# Designing a minibinder against an actinomycete transglutaminase superfamily protein

The surface this binder covers belongs to a transglutaminase superfamily protein from Actinomycetes. Helices, strands and loops all contribute to it, placing aromatic rings and leucines among threonines and charged side chains. The binder is a helical miniprotein of 73 residues. Every structure and binding effect described here is predicted by computation, not measured.

Target sequence: MNLFRVAVLVLRCRTRSTEELFGQAAATPVARRTPAQPAATSVRRARAVQRLLCGFHNPLRENAVVALALRATGHPADLVVGCEPVPISGGRRLFSWLEVAGRTEGTTLPAPAFYPELWRFPAS

Starting binder: MKNKKRMKELIKIYEKEYSDPKIKKKQLNIAIEKLKKQPLSVEEKMDILADNGFFHSKKIYQKAYKKLKKEFE

Predicted structure:
């Protein structure tokens, strides 16, 4: 059930640019649903569905779609984009992750410590 | 409006850099070196790299696995 809703969303997003997805993240509220599972599980499932249906995309785009999928299933997911002030990663200056109820999701790298926030698209 | 135009420009630069094999290889090597310091299994380290979008071919996956496996032997 949750996977069907996510699959429909992923397919609808596949024709949109990263900028358009960020616009959706700025405008899309959390659905009035009780999440059936922890945010971390929902992130993994939404990412897997996206990769299965559409293949691999860059993290900015992937995490934008994952944020929308989490909101559609009742998670108050903020989409966060950080900018590395010193290129520790060797050139990848932008990175994105999710924050749900104050917890960093979508990465195990200590993203907030390395990527000062540049843009935030809050769930509400 | 100016902030939206600036964001579009930064996204374009990011997407161009992400598609460059030299930049992606450099970033992957840095991420591997950071992961070597973590008390995680090789499998968990590989999952983290996959989640961060580093694997677009089997060859790249196998090279990263060999580097991380070498540290545990």
């Amino acid at each position: 059930m949750n996977l069907f809703r996510v699959a429909v969303l992923v397919l609808r997003c596949r024709t949109r640019s990263t900028e358009e997805l960020f616009g959706q993240a700025a405008a899309t509220p959390v659905a009035r649903r009780t999440p059936a599972q922890p945010a971390a599980t929902s992130v993994r499932r939404a990412r897997a569905v996206q990769r299965l249906l559409c293949g691999f995309h860059n993290p900015l785009r992937e995490n934008a779609v994952v944020a929308l999928a989490l909101r559609a299933t009742g998670h108050p997911a903020d989409l966060v984009v950080g900018c590395e002030p010193v290129p520790i990663s060797g050139g990848r200056r932008l990175f994105s992750w999710l924050e749900v109820a104050g917890r960093t999701e979508g990465t195990t790298l200590p993203a907030p410590a390395f990527y000062p926030e540049l843009w935030r698209f809050p769930a509400s | 409006m100016k902030n939206k135009k600036r964001m579009k420009e930064l996204i374009k630069i990011y997407e161009k850099e992400y598609s460059d094999p030299k930049i992606k290889k450099k970033q992957l090597n840095i991420a591997i070196e950071k992961l070597k310091k973590q008390p995680l299994s090789v499998e968990e380290k590989m999952d983290i790299l996959a989640d961060n979008g580093f694997f677009h071919s089997k060859k790249i996956y196998q090279k990263a696995y060999k580097k991380l496996k070498k540290e545990f032997e």

Each mutant is made from the current lead, the best design so far, and compared with it. Target residues are labelled as such, and all others belong to the binder.

## Helices 1 and 2 and the target's leucines

The first mutant, A31H, replaces a helix 2 alanine that has no stable contact with the target. Predicted affinity is about unchanged, so the starting design remains the current lead. The histidine finds no lasting partner either, and neighbouring I30 loses its contact with target I88.

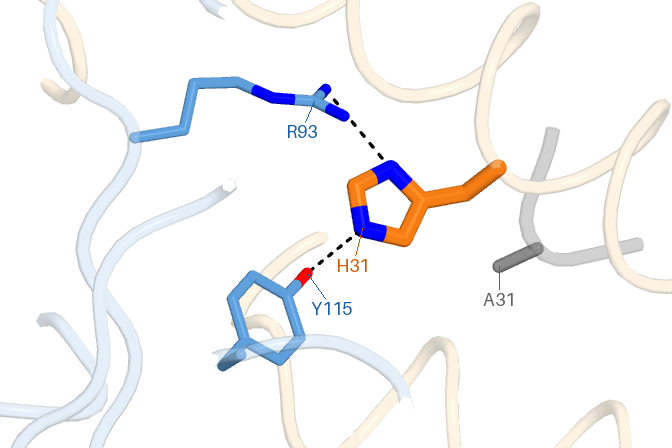
A31H near target R93 and Y115, with the old side chain in gray, the new one in orange and target residues in blue. In every panel, a dashed line is a polar contact in that particular model; a bond that most other predictions lack is treated as absent in the text.

Y14K changes a helix 1 tyrosine that rests against target N58, L60 and L94. Predicted affinity falls, and the edit is dropped. The binder can no longer be placed reliably on the target. A flexible, charged lysine is probably a poor substitute for a ring beside these leucines.

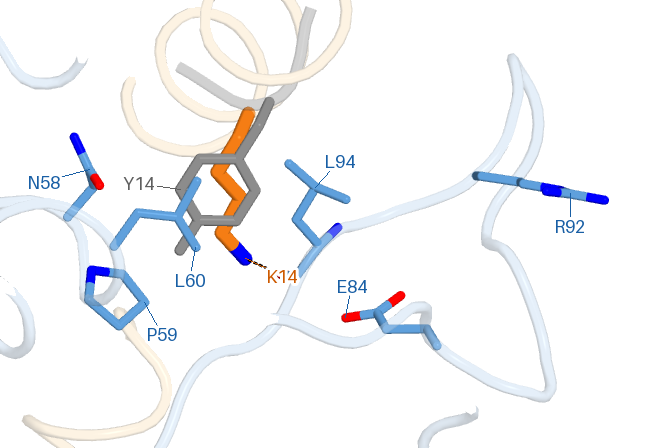
Y14K with target N58, P59, L60, E84, R92 and L94.

One turn earlier, L10M alters a leucine lying against target W119. The predicted effect is neutral, and leucine stays. Methionine reaches target L94 and L118 as well as W119, while K8 gains a salt bridge to target E19. Additional contacts need not make a better design.

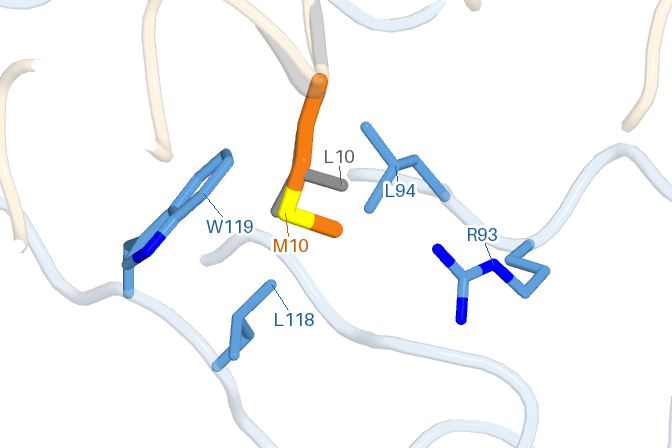
L10M with target R93, L94, L118 and W119.

## Around target F95, Y115 and the nearby loops

In helix 3, N52H replaces an asparagine that touches target F95. Predicted affinity rises, and this mutant becomes the current lead. H52 keeps that contact and adds a hydrogen bond to target Y115 and a backbone hydrogen bond to target R92. Elsewhere, I11 reaches target W119. Histidine plausibly suits this site because it offers both a flat ring for packing and nitrogens for hydrogen bonding.

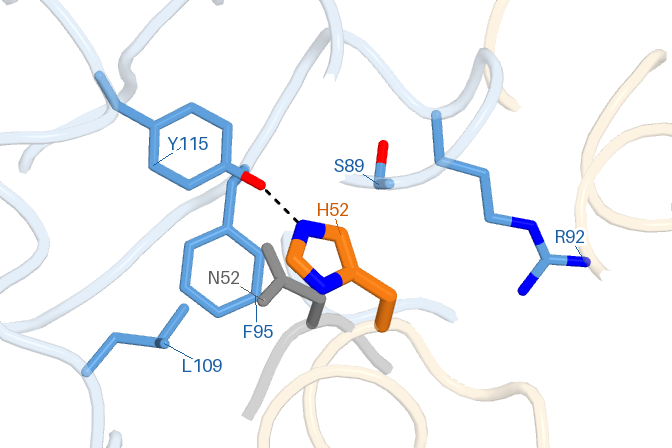
N52H, with the old binder laid onto the new pose, near target R92, F95 and Y115.

E15H/Y18W/K24Q changes two helices at once. E15 hydrogen-bonds to target T18 and N58, Y18 lies along target H57, N58, P59 and R92, and K24 grazes target R92. The predicted effect is negative, and the set is discarded. H15 keeps only the bond to target T18, and W18 loses both the packing and the backbone hydrogen bond that Y18 makes with target R92. Q27 shifts its hydrogen bond from target R92 to R93. The losses may explain the result, but no single edit can be blamed.

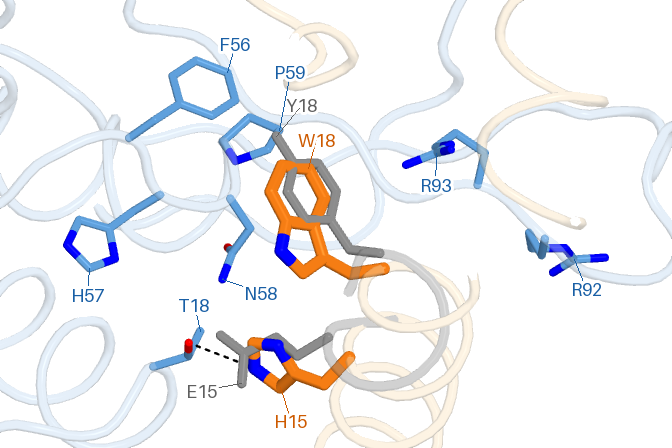
Y18W and E15H with target T18, H57, N58, P59 and R92.

In K25E/A31H/D51E, the two helix 2 residues start without stable target contacts, while D51 touches target F95 and hydrogen-bonds to target T107 and the backbone of T108. The predicted effect is positive, and all three edits enter the current lead. E51 keeps the aspartate's contacts, packs against both threonines and adds a hydrogen bond to target T108. H31 just brushes target Y115, and E25 has no steady partner. Glutamate's longer reach may help, although this mutant does not isolate it.

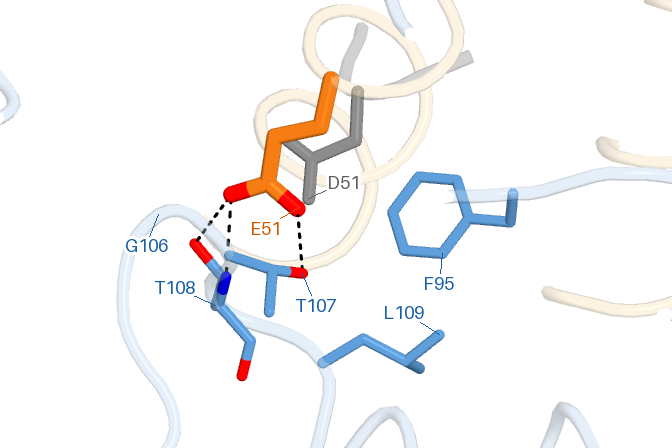
D51E with target F95, G106, T107, T108 and L109.

H31A restores the original alanine in place of the histidine that brushes target Y115. Predicted affinity falls sharply, so H31 stays. Alanine makes no stable contact, I30 loses target I88, and I11 loses target E19. Since A31H is neutral in the starting design, its value appears to depend on the other edits now present. Its own faint contact does not explain so large an effect.

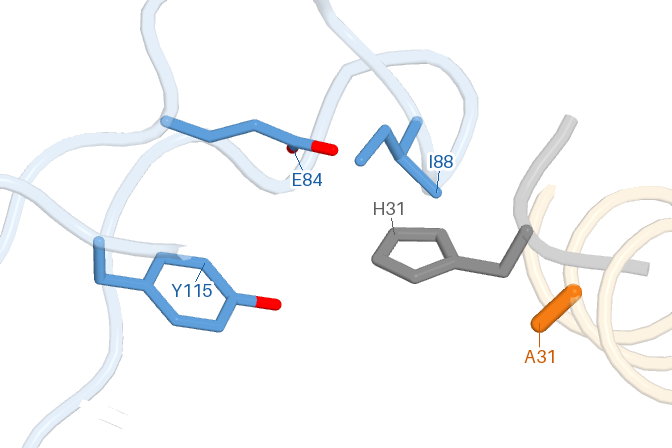
H31A with target E84, I88 and Y115.

H52V replaces the ring that sits against target F95 and Y115 and hydrogen-bonds to the latter. The predicted effect is strongly negative, and H52 is retained. Valine touches target R92 and F95 but loses Y115, and M7 parts from target F22. A small, branched hydrocarbon probably cannot supply the reach or polarity this site favors.

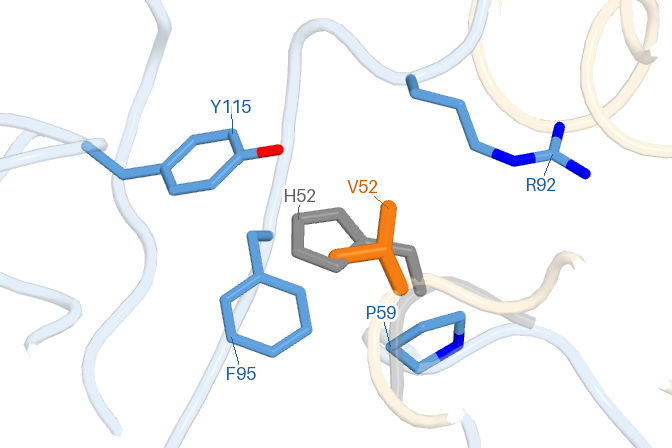
H52V with target P59, R92, F95 and Y115.

## The target stretch from R51 to L60 and its surroundings

Y14W enlarges the ring that meets target N58, L60 and L94. Predicted affinity falls, leaving the current lead in place. Tryptophan keeps these partners and adds target P59 and R92, while Y18 gains a hydrogen bond to the backbone of target N58. The contacts do not explain the decline, though the bulkier ring may fit less comfortably.

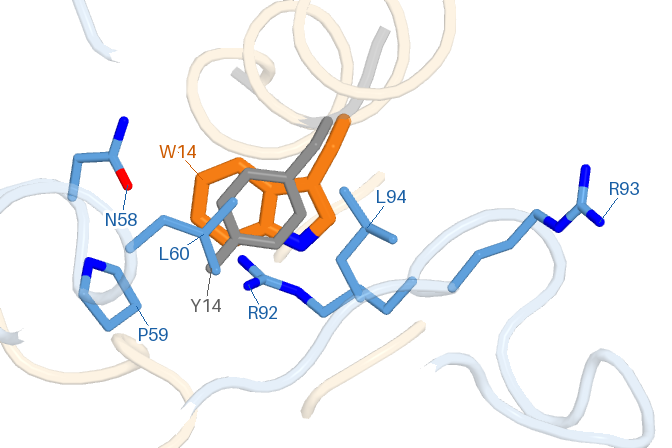
Y14W with target N58, P59, L60, R92, R93 and L94.

I11M/Y18F/E51S spans the interface. I11 nestles among target T18, E19, F22 and W119. Y18 lines target H57 to P59 and hydrogen-bonds to the backbone of target H57, while E51 bonds to target T107 and T108. Predicted affinity falls steeply, and none of the edits is kept. No dependable binding arrangement emerges. Reshaping a hydrophobic contact, removing a hydroxyl and replacing a long acid with a short serine could each contribute.

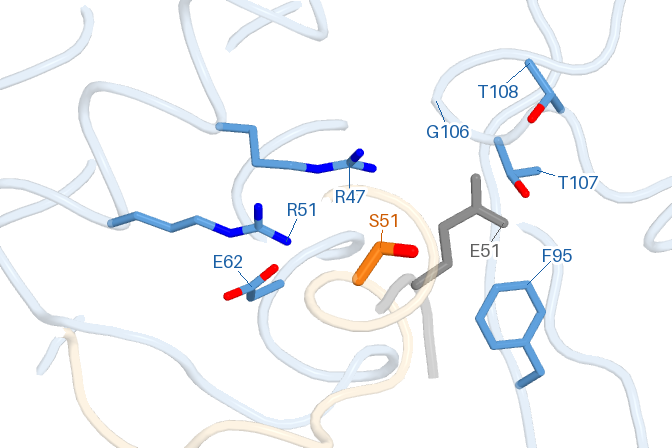
E51S with target R47, R51, F95, T107 and T108.

A50S adds a hydroxyl to a helix 3 alanine with no regular target partner. Predicted affinity rises, and S50 joins the current lead. It hydrogen-bonds to target R51 through both backbone and side chain, and Y18 gains a bond to the backbone of target N58. The likely benefit is a small acceptor for arginine's hydrogen-bond donors, added with little extra bulk.

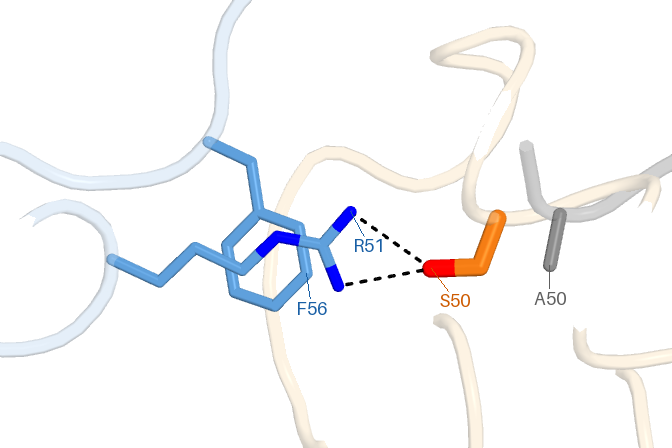
A50S with target R51 and F56.

## Helices 2 and 3 along the target's loops

Q27N shortens a helix 2 glutamine that only skims target S89 and R93. Predicted affinity holds about level, and Q27 stays. Asparagine settles against target R93, while E51 loses its hydrogen bond to target T107. These changes may offset each other, or both may matter little.

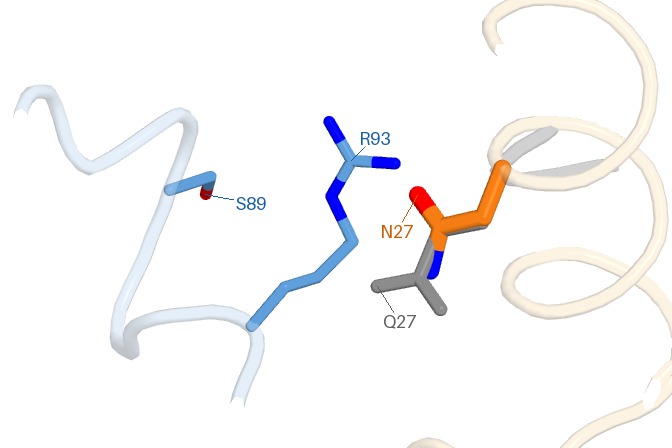
Q27N with target S89 and R93.

K8R/I48R/F55R introduces three arginines. Beforehand, K8 contacts target E19, I48 sits against target T108 and L109, and the loop residue F55 lightly touches target F56. The predicted effect is large and negative, so the current lead stands. The modelled complex is too uncertain for contacts to be read. A charge at the nonpolar contact of position 48 is one plausible cause, but the other edits cannot be excluded.

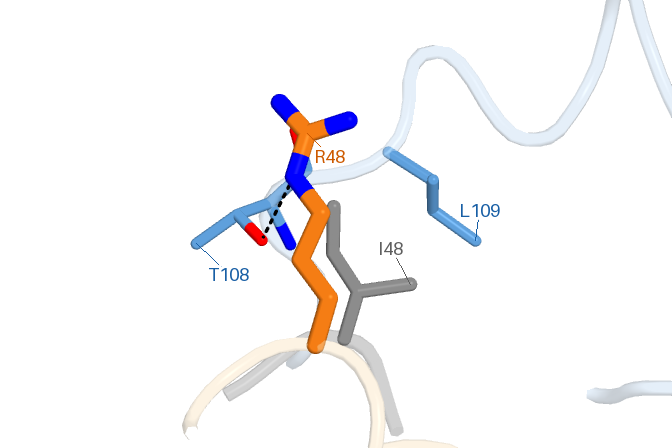
I48R with target T108 and L109.

K24Q, now on its own, changes a helix 2 lysine that has no persistent target contact in the current lead. The predicted effect is positive, and the edit is carried forward. Glutamine has no steady partner either, and Y18 loses its bond to the backbone of target N58, so the contacts offer no explanation. The same edit appears in the discarded E15H/Y18W/K24Q, which shows that a group's result is no verdict on each member.

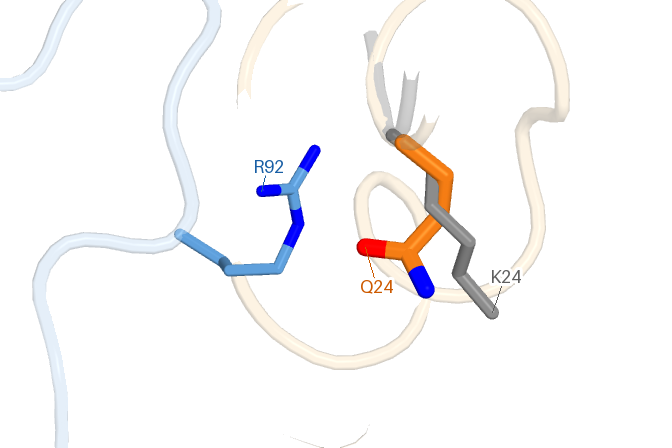
K24Q with target R92.

## Helix 1, the N-terminal loop and helix 3

Y14F removes the hydroxyl from the tyrosine now lying against target N58, P59, L60 and L94. Predicted affinity falls a long way, and tyrosine is kept. Phenylalanine retains those contacts and adds target F95, while I11 loses target W119. No hydrogen bond from Y14 to the target is seen, so the cause is unclear. Together with the lysine and tryptophan results, this suggests that both the ring's size and its polar tip matter.

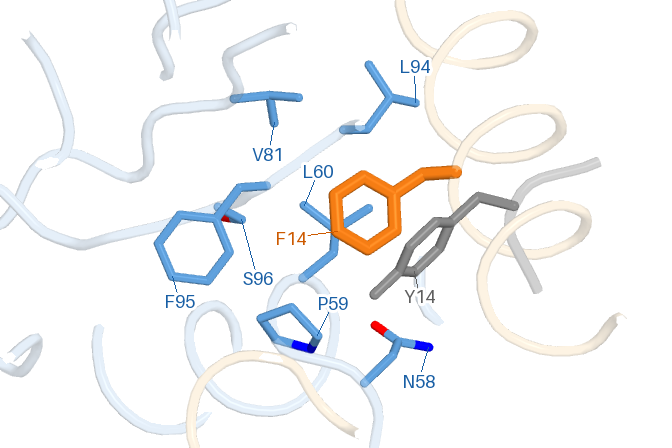
Y14F with target N58, P59, L60, L94 and F95.

N3S edits an asparagine in the N-terminal loop that has no stable contact with the target. There is essentially no predicted effect, and the edit is not adopted. Serine also makes no lasting contact, as might be expected outside the interface.

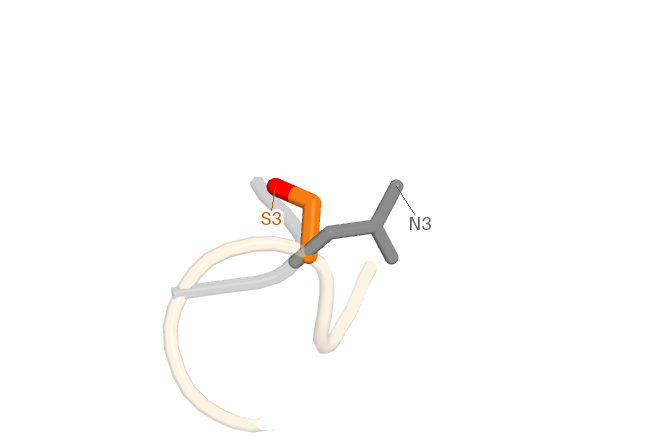
N3S, with no target residue close enough to be drawn.

I48L swaps the isoleucine against target T108 and L109 for its isomer. The predicted effect is strongly negative, and I48 remains. Leucine touches the same residues, but target T108 loses its packing with E44 and a hydrogen bond from E51. A new salt bridge between K34 and target E84 does not compensate. Isoleucine's branching may seat helix 3 so that its neighbours can engage the loop.

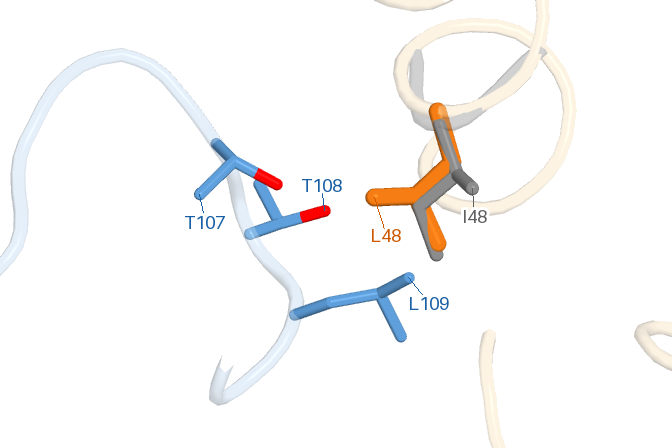
I48L with target T107, T108 and L109.

L10W puts a large ring in place of the leucine beside target W119. Predicted affinity scarcely moves, and the current lead is unchanged. Tryptophan contacts target R92, L94, L118 and W119, and Q27 gains a hydrogen bond to target R93. As with methionine, the position seems to accept a different hydrophobic side chain without rewarding it.

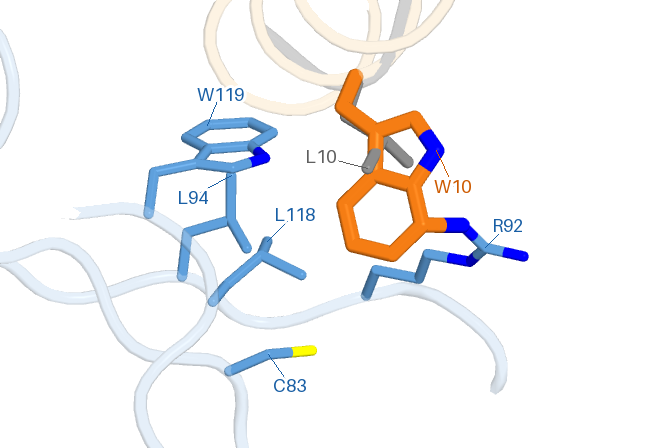
L10W with target C83, R92, L94, L118 and W119.

## The interface as a whole

The best design overall carries K24Q/K25E/A31H/A50S/D51E/N52H, and its predicted binding is far better than that of the starting binder. Its interface is modelled with confidence.

Final binder: MKNKKRMKELIKIYEKEYSDPKIQEKQLNIHIEKLKKQPLSVEEKMDILSEHGFFHSKKIYQKAYKKLKKEFE

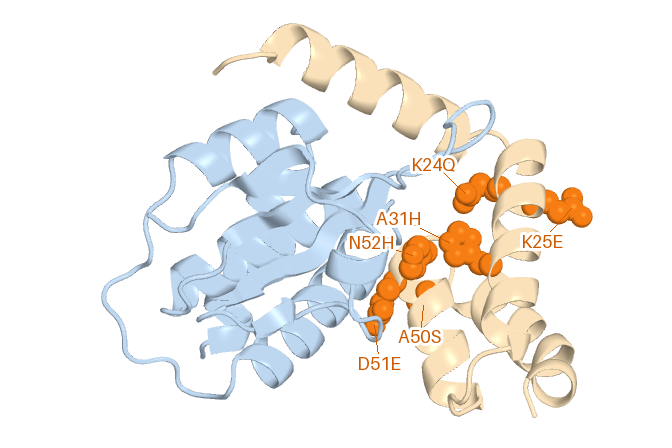
The final complex, with the target in pale blue, the binder in pale orange and side chains that differ from the start as orange spheres.

On helix 1, the predictions favor a hydrophobic face, with M7, L10 and I11 covering the patch formed by target F22 and W119. Position 10 tolerates leucine, methionine or tryptophan. Position 14, against target N58, P59, L60 and L94, prefers tyrosine to every alternative tried. E15 bonds to target T18 and Y18 rests on target H57 and N58, though neither is tested alone.

On helix 3, they favor isoleucine at 48 against target T108 and L109, a small hydroxyl at 50 for target R51, and a hydrogen-bonding histidine ring at 52 for target F95 and Y115. Glutamate at 51 engages target T107 and T108, but its separate contribution is unknown. On helix 2, H31 and Q24 are favored in this background despite little or no direct contact.

The predictions argue against lysine or tryptophan at 14, valine at 52 and a return to alanine at 31. They also warn against assuming that a conservative edit is safe: Y14F and I48L keep their target partners, yet both carry a large cost in predicted affinity.